The target is a STAS domain-containing protein from Magnetospirillum.

Target sequence: MQYKVQNDGNIALVVLEGQLDFSANDTFEKLLDTLKSSKPAKLVFDLSGLTTIDSVGLGLLYIASEDLQGVPVVLRNPQGYVARLLDLTDASKMFQIERM

Starting minibinder: MSVEEVFKLHGIDEEKVKPKLRDAVIAAARFVRKLRKQGVKDYKEIRQEDKDYMIEYLAKDKDVSIVFQYLFPDLFN

Every structure and effect on binding described here was computed, not measured.

## Mutant 1: V25M+R36K

In binder helix 2, V25 touched target L58, while R36 lay against target F22 and N25 and formed a salt bridge with D26. Predicted binding was weaker, so the start remained the working design. M25 added target S55 and T89, and K36 kept the bridge, but binder R33 lost its pairing with target E29, which may have outweighed the gains.

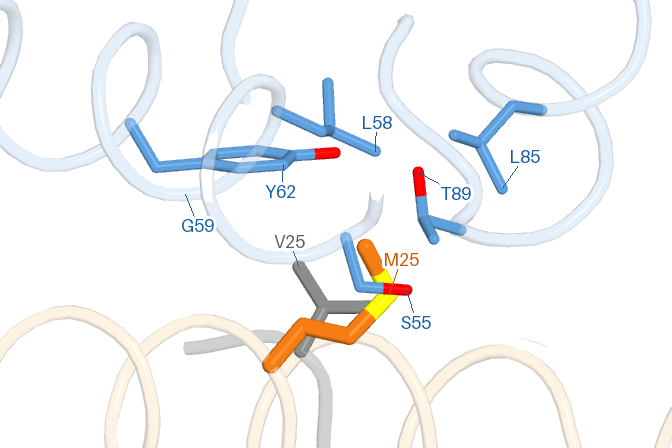
V25M near target S55, L58 and T89, with the old side chain gray, the new one orange and target residues blue. Throughout, dashed lines are the polar contacts of just the one model drawn; the text counts only contacts that most of the models share.

## Mutant 2: K18H+F72L

Binder K18, in helix 2, paired with target D87 and touched L88 and D90; the binder's loop residue F72 covered target D54, S55 and L85. The mutant was predicted to bind more weakly. H18 met target T89 and D90, and L72 only grazed S55. Losing a salt bridge and the aromatic cover probably hurt.

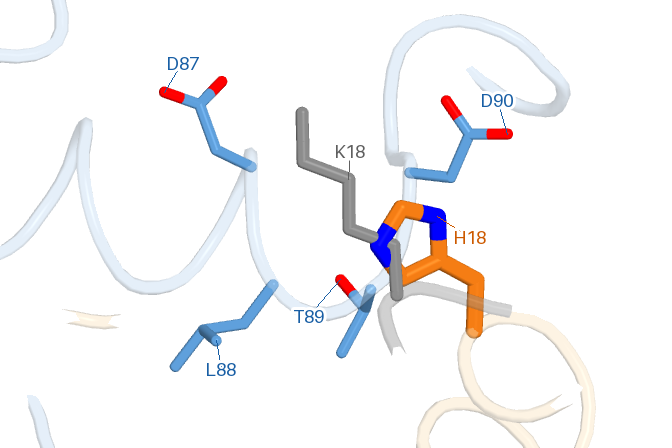
K18H beside target D87, L88, T89 and D90.

## Mutant 3: E4A+V25Y+L71R

Binder E4 (helix 1) paired with target R84, V25 touched target L58, and L71 (helix 4) met target L85 and L88. Predicted binding was much weaker. Y25 added target Y62, but A4 made no lasting contact and R71 kept only L88. Binder V3 and F7 also left that leucine, suggesting a disrupted hydrophobic cluster.

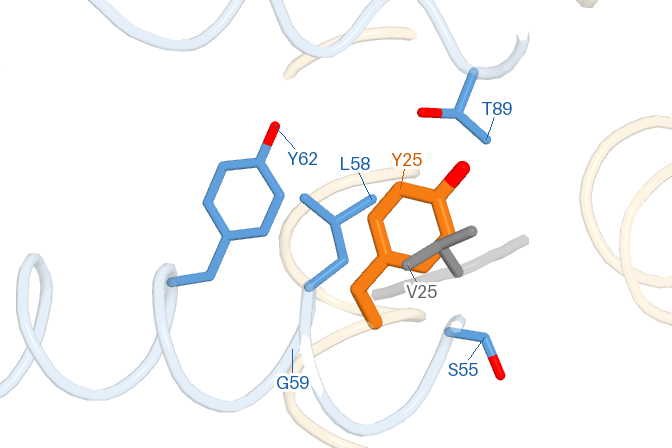
V25Y near target L58 and Y62.

## Mutant 4: E14R+K18D+R30L

Along binder helix 2, E14, K18 and R30 formed salt bridges with target R84, D87 and E66, respectively. By the model, this mutant was far less likely to bind. It could not be placed reliably on the target; reversing two charges and removing a third plausibly spoiled the electrostatic match.

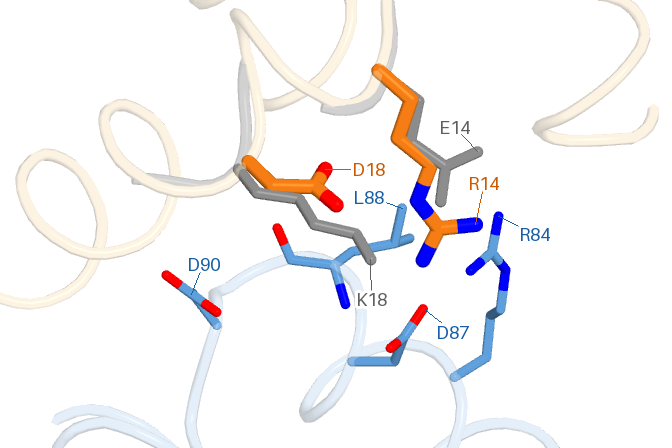
E14R+K18D laid onto the earlier pose, near target R84, D87, L88 and D90.

## Mutant 5: D50V+M54A+A59K

None of these binder helix 3 residues touched the target consistently. Predicted binding was stronger, and the mutant became the working design. V50 reached target F22, while A54 and K59 stayed clear. Binder R22 gained a hydrogen bond to the target D90 backbone, and V25 added target S55 and G59. Helix 2 may have seated better, though no single replacement can be credited.

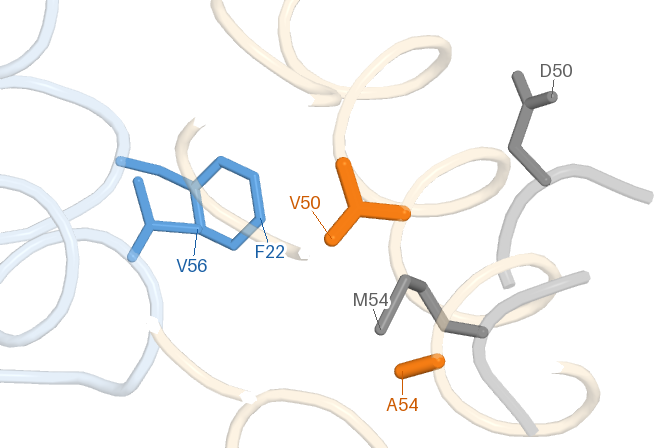
D50V+M54A near target F22 and V56, with the old binder laid onto the new pose.

## Mutant 6: L9K+Q38E+Y43K

Binder L9 (helix 1) and Q38 (helix 2) had no steady target contacts; Y43 (helix 3) rested on target F22 and S23. The mutant was predicted to bind more tightly and became the working design. K9 and E38 stayed off the target, K43 merely brushed F22 and S23, and binder V50 lost F22. These contacts do not explain the gain.

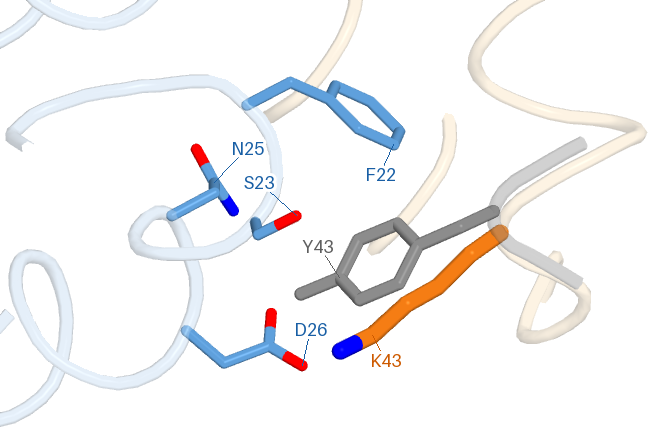
Y43K near target F22, S23, N25 and D26.

## Mutant 7: A28L+K51R

Neither binder A28 (helix 2) nor K51 (helix 3) made a lasting target contact. By the model, the mutant was more likely to bind, and it took over as the working design. L28 lightly touched target S55 and V56, and R51 stayed clear. Binder A29 gained target L60 as V32 lost target F22, perhaps reflecting a snugger fit of helix 2.

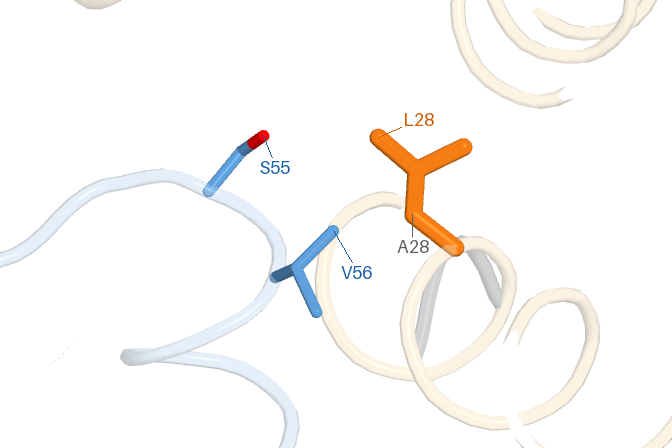
A28L beside target S55 and V56.

## Mutant 8: I26F+R36Q+K43L

Binder I26 (helix 2) touched target Y62, R36 paired with target D26, and K43 brushed target F22 and S23. Predicted binding became much weaker. F26 added target I63 and M94, Q36 hydrogen-bonded to N25, and L43 met S23. These apparently could not offset losing the D26 bridge and binder R22's backbone hydrogen bond.

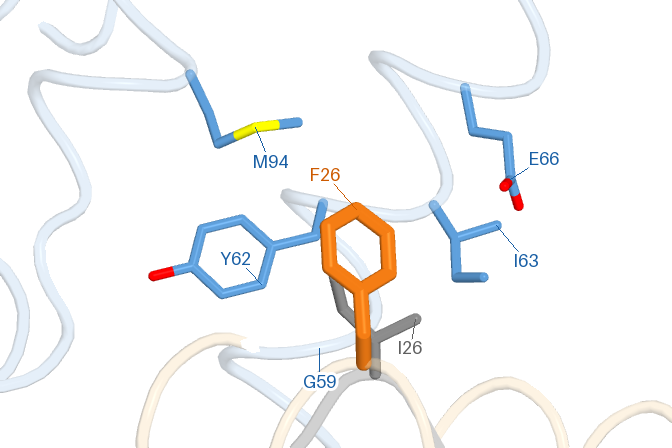
I26F among target Y62, I63 and M94.

## Mutant 9: K18R+V32E+F72R

Binder K18 paired with target D87, V32 (helix 2) touched target N25 and V56, and F72 covered target D54, S55 and L85. The mutant was predicted to bind far more weakly. R18 bridged both target D87 and D90, but E32 left V56 and R72 left L85. Putting charges at two hydrophobic contacts was the likely cost.

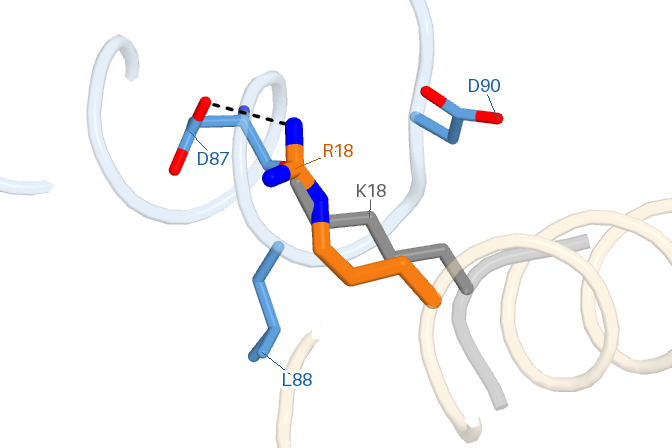
K18R beside target D87, L88 and D90.

## Mutant 10: V25I+A29R+R36D

In binder helix 2, V25 touched target S55, L58, G59 and Y62; A29 met target G59, L60 and I63; and R36 paired with target D26. The model made binding much less likely. R29 gained a bridge to target E29, but I25 lost S55 and G59, and D36 lost contact. Extra bulk near target G59 and an acid near D26 may both have hurt.

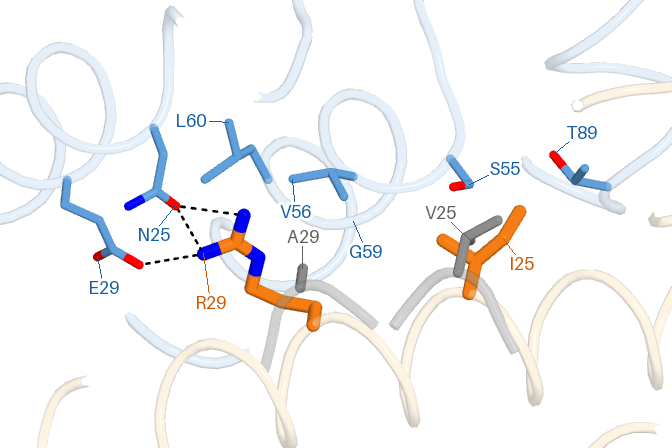
A29R+V25I near target N25, E29, G59, L60 and T89.

## Mutant 11: E4Y+F72P

Binder E4 paired with target R84, and F72 lay over target D54, S55 and L85. Predicted binding was far weaker. Y4 hydrogen-bonded to target D87 and P72 contacted target Y81, apparently poor substitutes for the salt bridge and the ring's packing.

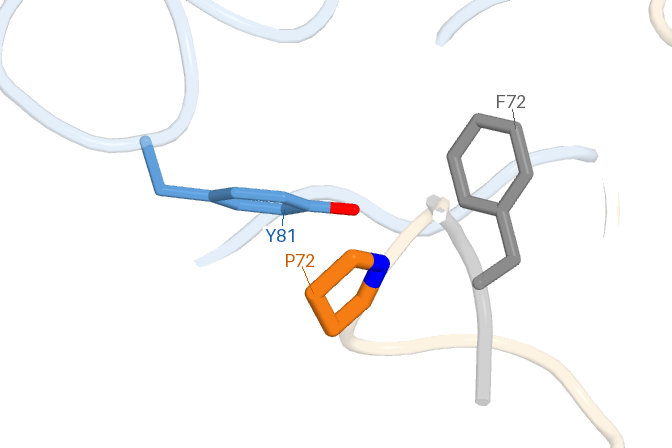
F72P beside target Y81, with the old binder laid onto the new pose.

## Mutant 12: E4K+V32L+L75F

Binder E4 bridged to target R84, V32 touched target N25 and V56, and the loop residue L75 grazed target S55. This mutant was predicted to bind much more weakly. L32 added target F22 and F75 remained peripheral, while K4 had no steady partner. The lost bridge may have contributed, as may binder R22's loss of target T89 and D90.

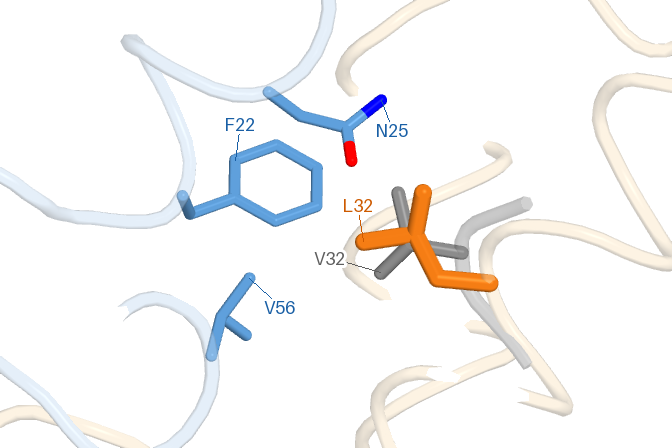
V32L near target F22, N25 and V56.

## Mutant 13: L21F+A29V+R36T

In binder helix 2, L21 skimmed target L88 and T89, A29 met target G59, L60 and I63, and R36 paired with target D26. By the model, binding was far less likely. F21 rested on target T89 and V29 added V56, but T36 formed no bridge and binder K18 lost its own to target D87. The larger side chains may have displaced the helix.

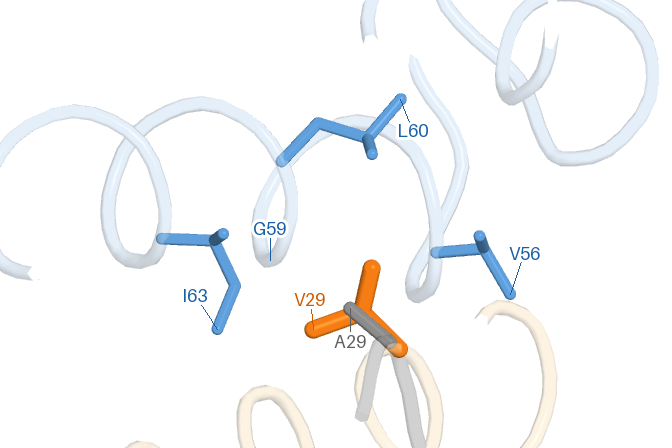
A29V against target V56, G59, L60 and I63.

## Mutant 14: F7Y+I26V+L28V

Binder F7 (helix 1) touched target L88, I26 met target Y62, and L28 brushed target S55 and V56. Predicted binding was weaker. Both valines kept those partners, but Y7 only grazed L88, and binder R22 lost target T89 and D90. Even these conservative changes seemed to loosen the packing.

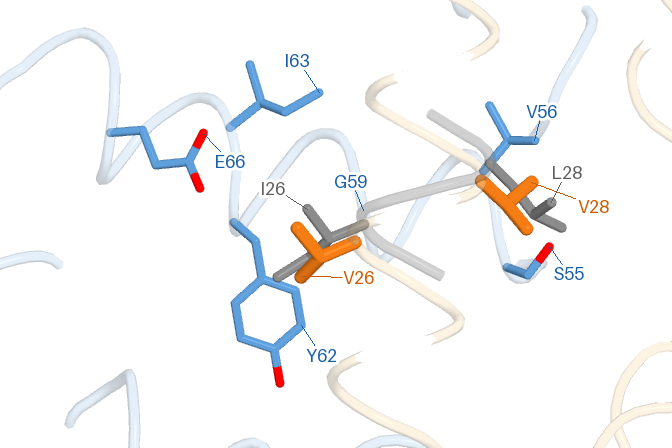
I26V+L28V near target S55, V56 and Y62.

## Mutant 15: L21R+I46L

Binder L21 skimmed target L88 and T89, and I46 (helix 3) rested on target F22. The mutant was predicted to bind far more weakly. R21 hydrogen-bonded to the target L88 backbone and L46 kept F22, while binder V25 lost target S55 and G59. A long side chain at 21 may have shifted helix 2, though the contacts hardly explain so large a drop.

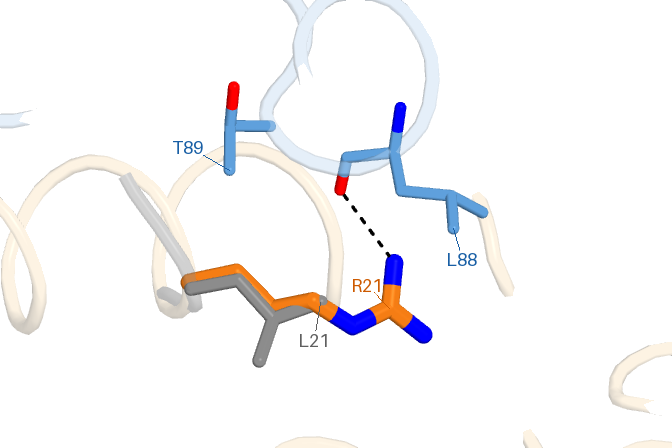
L21R beside target L88 and T89.

## Mutant 16: K18Y+V25H+F72S

Binder K18 paired with target D87, V25 sat against target S55, L58, G59 and Y62, and F72 covered target D54, S55 and L85. Predicted binding was much weaker. Y18 and S72 formed hydrogen bonds to the target L88 backbone and S55, respectively, and H25 lost G59. The new bonds probably could not replace the salt bridge and nonpolar packing.

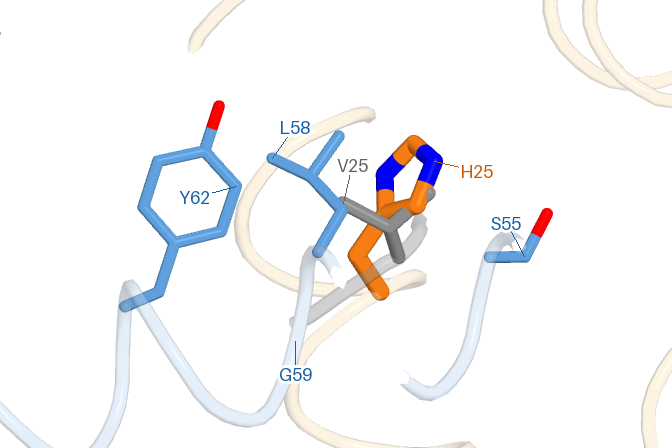
V25H among target S55, L58, G59 and Y62.

## Mutant 17: V25S+R33H+I46Y

Binder V25 touched target S55, L58, G59 and Y62; R33 (helix 2) bridged target E29 and D67; and I46 met target F22. The mutant was much less likely to bind, by the model. Y46 added a hydrogen bond to target N25, but S25 kept only L58 and H33 formed neither bridge, likely weakening the center of the interface.

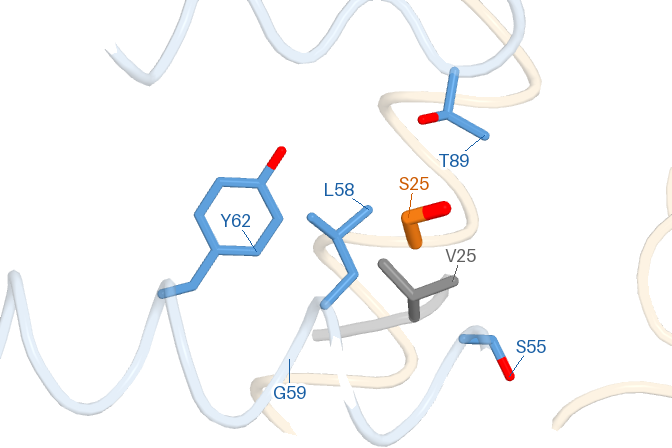
V25S near target S55, L58, G59 and Y62.

## Mutant 18: K18A+A29P+K43E

Binder K18 paired with target D87, A29 met target G59, L60 and I63, and K43 brushed target F22 and S23. Predicted binding was weaker. P29 kept alanine's partners and E43 hydrogen-bonded to target S23, but A18 touched only D90. The missing bridge and proline's strain on the helix were plausible causes.

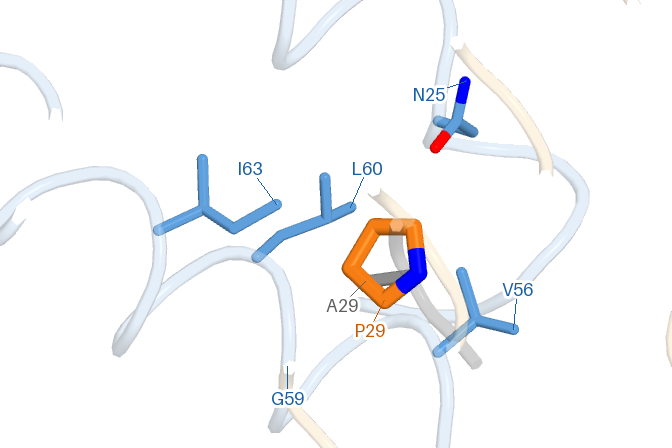
A29P against target G59, L60 and I63.

## The resulting design

Mutant 7 was the best overall, carrying L9K+A28L+Q38E+Y43K+D50V+K51R+M54A+A59K. It had a confidently modelled interface and was predicted to bind far more tightly than the start.

Final sequence: MSVEEVFKKHGIDEEKVKPKLRDAVIALARFVRKLRKEGVKDKKEIRQEVRDYAIEYLKKDKDVSIVFQYLFPDLFN

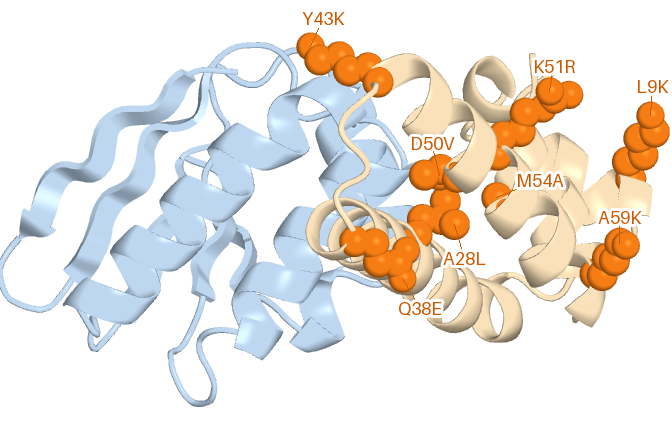
The final complex, with the target pale blue, the binder pale orange and side chains that differ from the start as orange spheres.

## What the target wants

Replacements always came in groups, so preferences at single positions are inferences. The predictions favored compact nonpolar side chains in the middle of binder helix 2: V25 and A29 against the target helix around G59, flanked by I26 on target Y62 and V32 on target V56. They also favored hydrophobic cover of target L85 and L88 by binder V3, F7, L71 and F72, and of target F22 by binder I46.

Around this core, the favored designs matched charges: binder K18 with target D87, R30 with E66, R33 with E29 and D67, R36 with D26, and E4 with R84. Binder R22's hydrogen bond to the target D90 backbone appeared with the first gain and vanished in many later mutants with weaker predicted binding.

The predictions argued against reversing those charges, putting charged side chains into hydrophobic contacts, enlarging binder position 25 or 29, or giving up the ring at 72. Extra contacts alone were a poor guide. The predicted gains all came from changing peripheral or non-contacting positions while leaving the core residues in place.